Q: A tyrosine on one target helix is surrounded by five hydrophobic binder side chains. The target is a four helix bundle protein from Flavobacteriales, possibly just one domain of it, and the binder is an 86-residue minibinder.

Target: MAHYNSFEELEIFKKARVLANNVWKLIQTSNLKQDFELINQINASSGSVMDNIAEGFGRGGNKEFINFLGFAKGSCCETKSQLLRCLDRGYLGEETFDELNQETQELIDQLGKFSNYLKNSEKRGSKFD

Starting binder: GIEAMEEMAKKDPTARQGMEMVEGLEEMGEEKSPQLVKNIREGKAEVAAQEPGDPQLLRVLLMNAIMKFLFDVDAYDKEKAKASGQ

In silico complex, binder last:
């Protein structure tokens, strides 16, 4: 069976996909499902993490990937902010928040580290054109 | 194998980009410790063992190895700081 190994196989994309699914589960299993404005915000931000990784990878260049990894990191920070609002509004308990917050923070860190590495590699440039 | 990946990198900019990044990490590892060099070389060998015939697959696998190595460097730096923070 033919299969293309693309952005779906990137570990950072897989982690972003898991985060988006965990946010969706939170929406389905808590009083968050009644807060339509916050649902729209957190669903959009968590989906944008994986979407930006995919778009940056698909464009094929390091400069584009660096830019879209930055967008993904920003969206991941928004998701973290919205999880805090979920905690404050009582939509999830402290244990569930800690798990999601740790997951989100790890992804923020990974996106930043990878982006910074690529950025530093670009500054050194191709000395051997 | 490694030779196949190197041949692909000669012909394809996507494959070359990934290979050059890994080579840069090998140099960084040499500045820090033999264990870090071993780790990135093992990651590179694992990619070669998968025999990626497609430049995009090669790029993906090398990027995953790079991410793992960056975590290894962080762990090494933390241990070194802990040992010298006395």
């Amino acid at each position: 069976m033919a299969h293309y190994n693309s952005f779906e196989e990137l570990e950072i994309f897989k982690k972003a996909r898991v985060l988006a699914n965990n946010v969706w589960k939170l929406i389905q299993t808590s009083n968050l499902k009644q807060d339509f404005e916050l649902i729209n915000q957190i669903n959009a931000s968590s989906g944008s993490v994986m979407d930006n990784i995919a778009e940056g990878f698909g464009r094929g260049g390091n400069k584009e990937f660096i830019n879209f990894l930055g967008f993904a990191k920003g969206s991941c920070c928004e998701t973290k902010s919205q999880l805090l609002r979920c905690l404050d509004r009582g939509y999830l308990g402290e244990e569930t928040f800690d798990e999601l917050n740790q997951e989100t923070q790890e992804l923020i860190d990974q996106l930043g580290k990878f982006s910074n590495y690529l950025k530093n590699s670009e500054k050194r440039g191709s000395k051997f054109d | 194998g490694i030779e196949a990946m190197e041949e692909m990198a000669k012909k394809d900019p996507t494959a070359r980009q990934g290979m050059e990044m890994v080579e840069g990490l090998e140099e960084m590892g040499e500045e820090k410790s033999p264990q870090l060099v071993k780790n990135i070389r093992e990651g590179k060998a694992e990619v070669a063992a998968q025999e990626p015939g497609d430049p995009q697959l090669l790029r993906v696998l090398l990027m995953n190895a790079i991410m793992k190595f960056l975590f290894d460097v962080d762990a090494y730096d933390k241990e070194k700081a802990k040992a010298s923070g006395q």

How do they meet?

A: That tyrosine is Y117, and binder helices 2 and 4 converge on it. Helix 4 also covers target L10, F57, F65 and F114. All structures and binding effects here are computed, not measured. Each design is built on and compared with the reference, the best binder so far.

Q: Is a design with Q to F at position 56 and N to F at position 64 predicted to be the better binder?

A: No, far worse. In helix 4, binder Q56 only grazes the target, while N64 hydrogen-bonds to the backbone of target E9 and E11. Phenylalanine cannot make those bonds, a likely cost, though no reliable pose emerges.

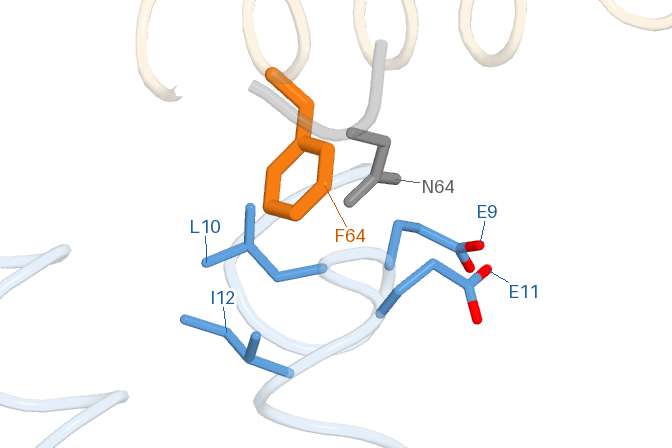
N to F at position 64 is overlaid on the reference pose, with the old side chain gray, the new one orange and target E9, L10, E11 and I12 blue. Only one of the repeated predictions is pictured each time, with dashes for its possible hydrogen bonds; the discussion ignores those that don't recur across predictions.

Q: What is predicted for L to R at both positions 25 and 70?

A: Decline, and a steep one. Both binder leucines rest against target Y117, and L70 also meets target F114. The design has no dependable pose, perhaps because two charged side chains suit this aromatic patch poorly.

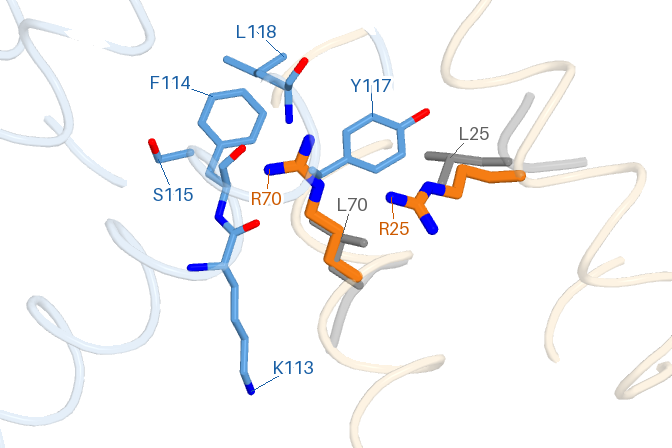
L to R at positions 25 and 70 is overlaid on the reference pose near target F114 and Y117.

Q: Will M to H at position 21 and D to Y at position 74 let the binder engage more strongly?

A: No, much less strongly, as predicted without a trustworthy pose. Binder M21 lies against target Y117 and L118, and binder D74 forms a salt bridge with target K113. Histidine is more polar and tyrosine is uncharged, so either could be responsible.

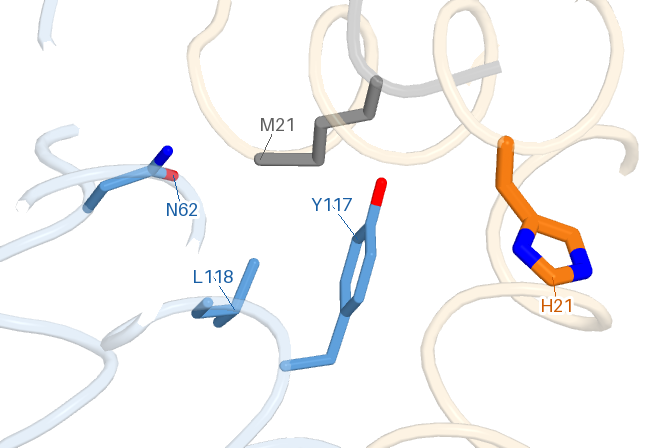
M to H at position 21 is overlaid on the reference pose near target N62, Y117 and L118.

Q: True or false: R to V at position 59 would favor binding.

A: False; it is predicted to disfavor binding heavily, leaving no convincing pose. Binder R59 lies along target F57 and G60 and hydrogen-bonds to the F57 backbone. Valine's side chain has no donor and probably lacks the reach.

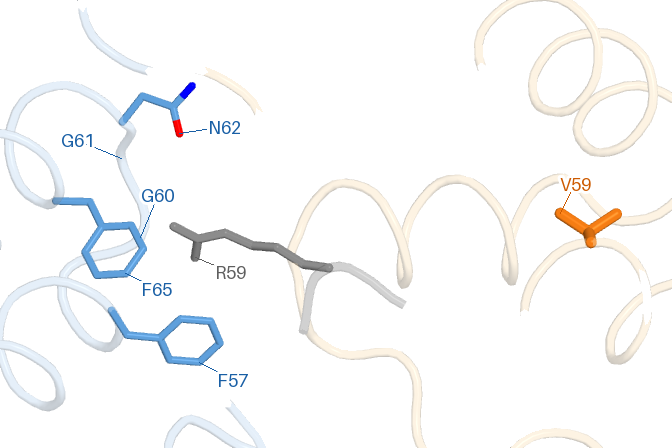
R to V at position 59 is overlaid on the reference pose near target F57, G60 and N62.

Q: Is N to Y at position 64 predicted to make a better binder?

A: No, a far worse one, with no reliable placement. This isolates binder N64, whose compact amide presumably fits the backbone of target E9 and E11 as a bulky ring cannot.

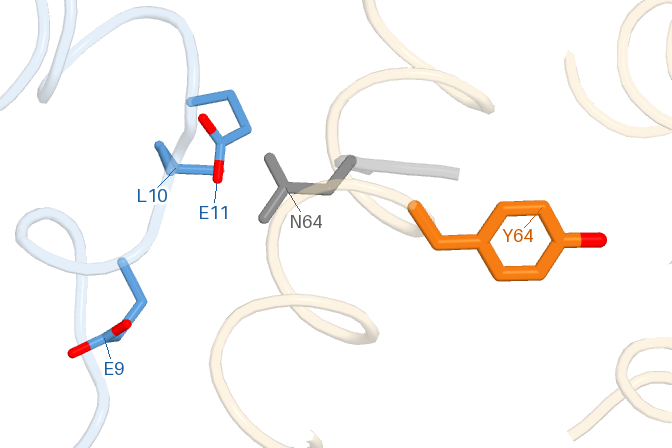
N to Y at position 64 is overlaid on the reference pose near target E9, L10 and E11.

Q: What verdict describes L to M at position 25 with D to N at position 74?

A: Decline, in predicted binding, and the pose is uncertain. Methionine keeps position 25 hydrophobic, as leucine is against target Y117, while asparagine removes the charge that pairs with target K113. The salt bridge is a plausible loss, but the effects cannot be separated.

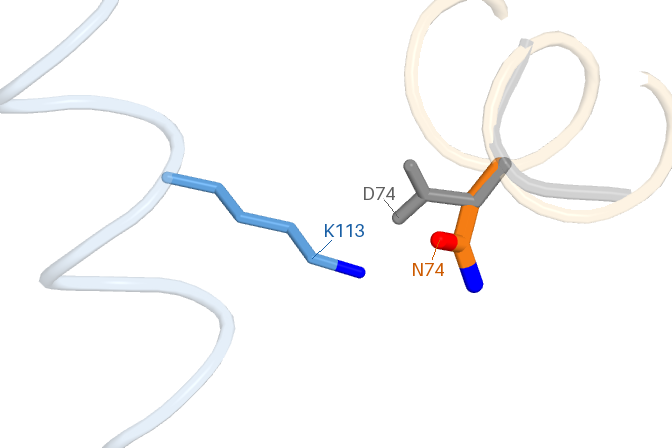
D to N at position 74 is overlaid on the reference pose beside target K113.

Q: Will L to I at position 57 and D to L at position 74 strengthen engagement?

A: No, it is predicted to be much weaker, with no settled pose. Binder L57 touches target N5, and isoleucine may fit differently. Leucine at 74 again gives up the charge facing target K113.

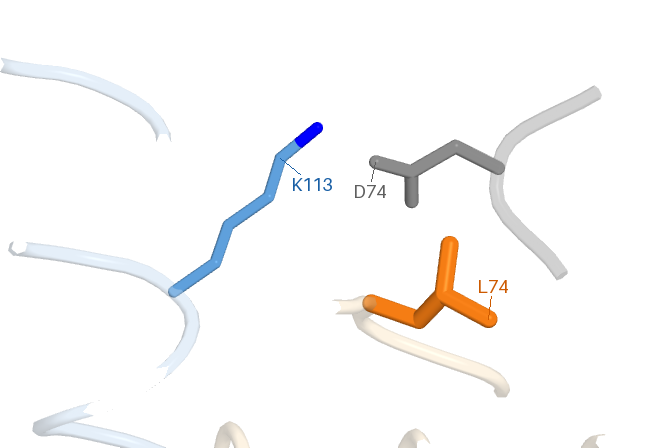
D to L at position 74 is overlaid on the reference pose beside target K113.

Q: True or false: I to V at position 66 would favor binding.

A: True, by prediction, and this design becomes the reference. Valine is one carbon smaller yet still meets target F114 and Y117. Elsewhere, binder Q17 and M67 lose packing on target N62 and Q110, and binder R59 loses its bond to target F57. These contacts do not explain the gain.

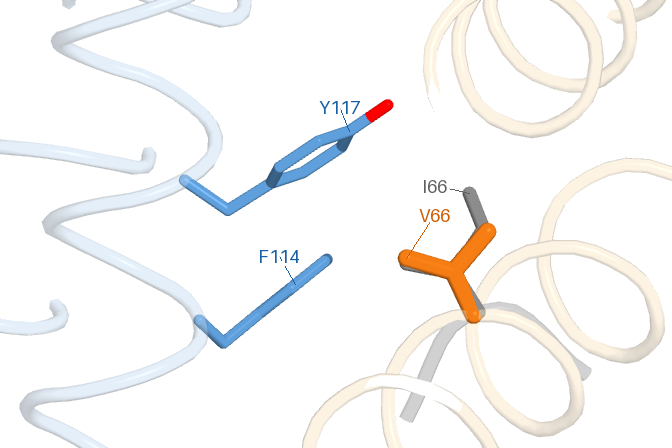
I to V at position 66 is shown with target F114 and Y117.

Q: Is E to Q at position 20 with V to A at position 60 predicted to bind better?

A: No, comparably, so the reference stays. Binder residue 20 moves from target K127 and F128 to S126. Alanine at 60 keeps target S6 and F57 but leaves E9 and L10. New contacts from binder A9, R16 and M19 to target F128 may compensate.

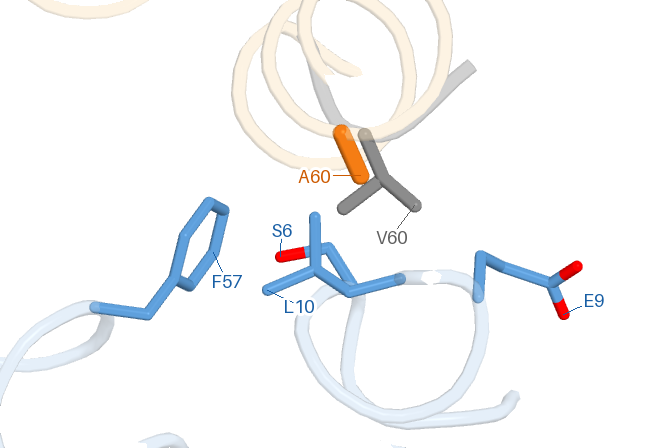
V to A at position 60 is shown with target S6, E9, L10 and F57.

Q: What is expected from M to F at position 21 and Q to Y at position 56?

A: Decline. Binder residue 21 keeps target L118 and its backbone hydrogen bond with Y117, but trades F128 for N62. Binder residue 56 leaves target F57 for H3, and binder V66 loses target F114. Reduced cover of these phenylalanines may be the cost.

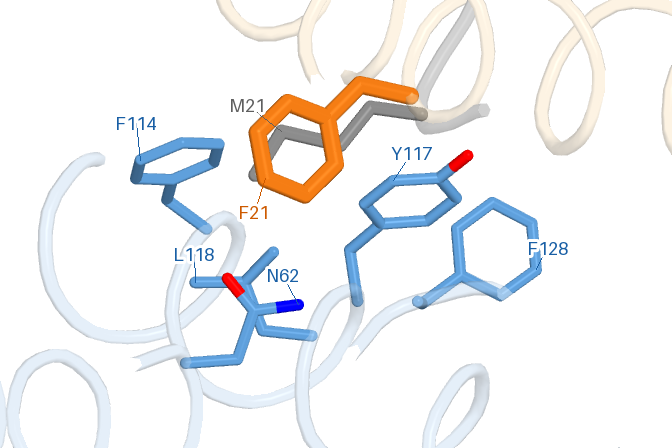
M to F at position 21 is shown with target N62, Y117, L118 and F128.

Q: Will Q to A at position 17 and F to D at position 71 let the binder engage more strongly?

A: Yes, more strongly in the prediction, and both enter the reference. The old residues only brush the target. Now binder A17 makes a backbone hydrogen bond with target N62, and binder D71 a salt bridge with target K113. Either may help, apparently outweighing binder E20 nearing the like-charged target D129.

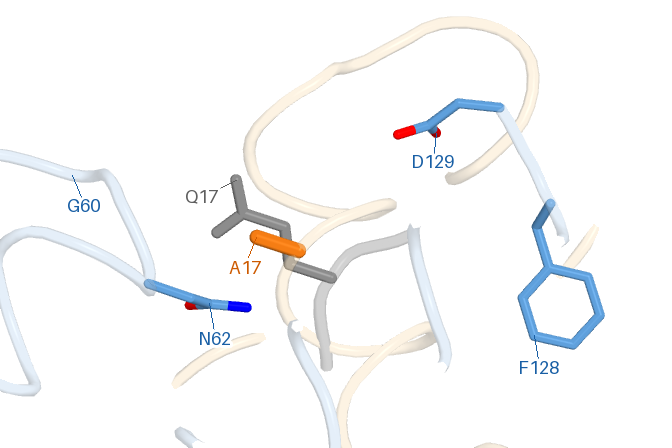
Q to A at position 17 is shown with target G60, N62, F128 and D129.

Q: True or false: G to Q at position 24 would favor binding.

A: False; it is predicted to disfavor binding. The glycine skims target R124, whereas glutamine leans on target S121. Binder E23 loses its backbone hydrogen bond with R124, though binder L25 gains one with target Y117. The added bulk may change how helix 2 sits.

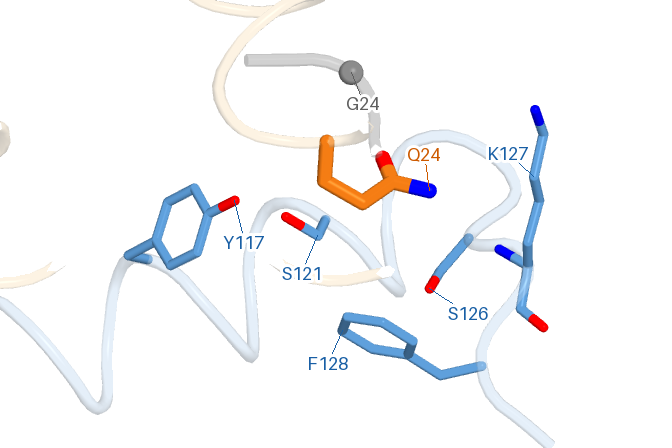
G to Q at position 24 is shown near target Y117 and S121, with the old binder overlaid on the new pose.

Q: Is L to A at position 25 with V to A at position 60 predicted to be the better binder?

A: Yes, far better, and it becomes the reference. Binder residue 25 swaps packing on target Y117 for a backbone hydrogen bond with it. Binder A60 keeps target L10 and F57 but releases S6 and E9, which binder L57 picks up. Smaller side chains may let both helices settle closer, though neither substitution earns the credit alone.

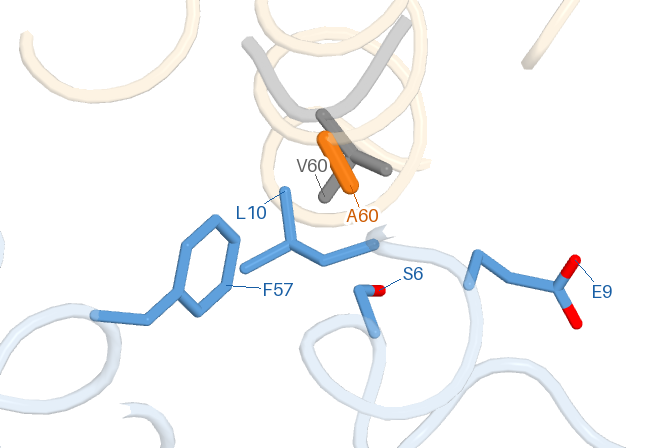
V to A at position 60 is shown among target S6, E9, L10 and F57.

Q: What is the predicted effect of A to L at position 17 and D to H at position 54?

A: None, roughly, so the reference stands. Binder residue 17 trades its bond with target N62 for packing on F128. In a binder loop, residue 54 leaves target H3 and a hydrogen bond to S6 for Y4. New packing may offset the lost bonds.

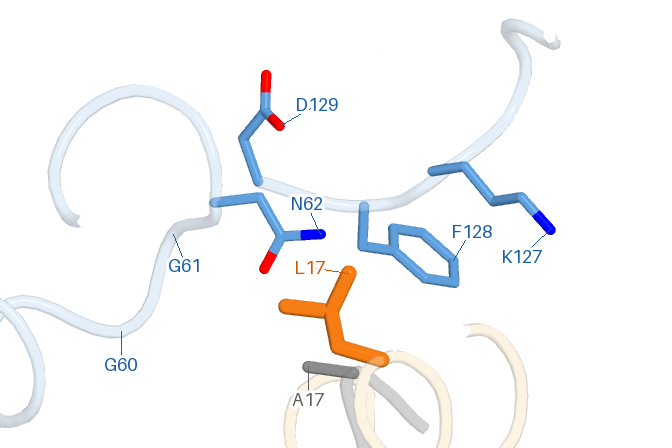
A to L at position 17 is shown with target N62, K127 and F128.

Q: Will Q to S at position 56 and N to K at position 64 strengthen engagement?

A: No, it is expected to be far weaker. Serine at 56 retains little contact with target F57. Lysine at 64 loses the bonds to the backbone of target E9 and E11 and sits near target K14, where repulsion probably adds to the cost.

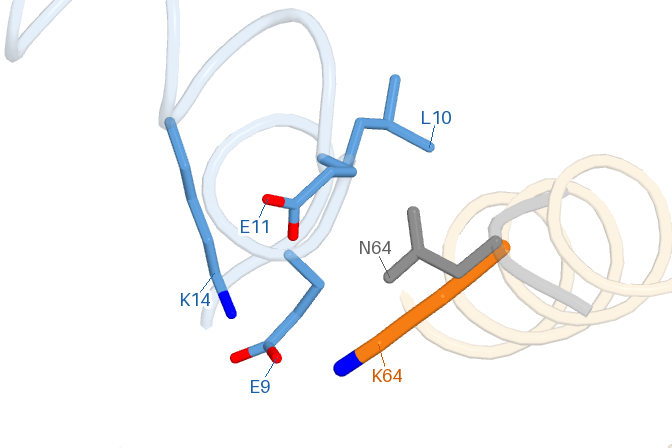
N to K at position 64 is shown with target E9, L10, E11 and K14.

Q: True or false: A to E at position 25 would favor binding.

A: False; predicted binding falls sharply, and no credible pose remains. Binder A25 sits close enough to target Y117 for a backbone hydrogen bond, so a larger, charged side chain is probably hard to accommodate.

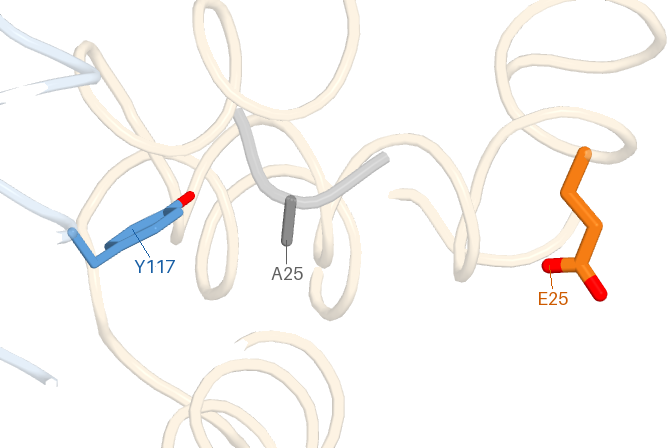
A to E at position 25 is overlaid on the reference pose beside target Y117.

Q: Is D to L at position 54 with R to M at position 59 predicted to bind better?

A: No, far worse. In the reference, binder D54 hydrogen-bonds to target S6, and binder R59 to target N62 and the backbone of F57 and G60. Neither hydrophobic replacement holds a stable contact and the binder shifts, suggesting that these polar links help position it.

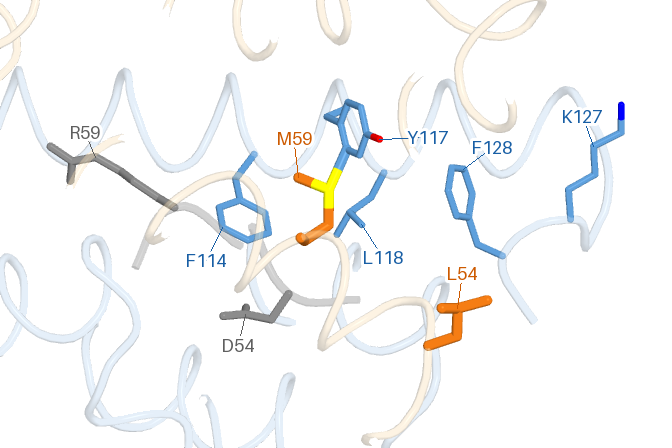
D to L at position 54 and R to M at position 59 are shown with target F114, Y117 and F128, the old binder overlaid on the new pose.

Q: Which design is best overall?

A: The one combining Q to A at position 17, L to A at position 25, V to A at position 60, I to V at position 66 and F to D at position 71. It is predicted to bind far better than the start, with a confidently modelled interface.

Its sequence: GIEAMEEMAKKDPTARAGMEMVEGAEEMGEEKSPQLVKNIREGKAEVAAQEPGDPQLLRALLMNAVMKFLDDVDAYDKEKAKASGQ

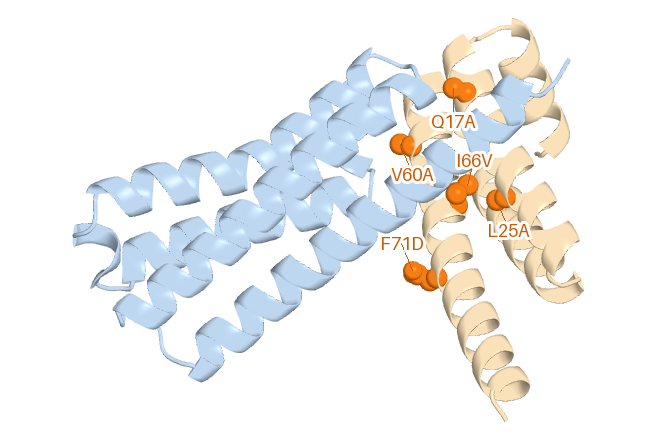
The final complex shows the target in pale blue and the binder in pale orange, with substituted side chains as orange spheres.

Q: What does this target want from a binder?

A: The predictions favor a hydrophobic center, with binder M21, M28, M63, V66, M67 and L70 covering the patch around target F57, F114 and Y117. Beside it they favor specific hydrogen bonders: asparagine at 64 for the backbone of target E9 and E11, and arginine at 59 for that of F57 and G60.

They also favor valine over isoleucine at 66 and glycine over glutamine at 24. Alanines at 25 and 60, and aspartates at 71 and 74 facing target K113, look suitable too, though that evidence comes from paired substitutions. Positions 17 and 54 appear to allow some variation. The predictions argue against rings or lysine at 64, replacing the arginine at 59 with a hydrophobic residue, removing the charge at 74, and placing charge at 25, or probably 70, against target Y117.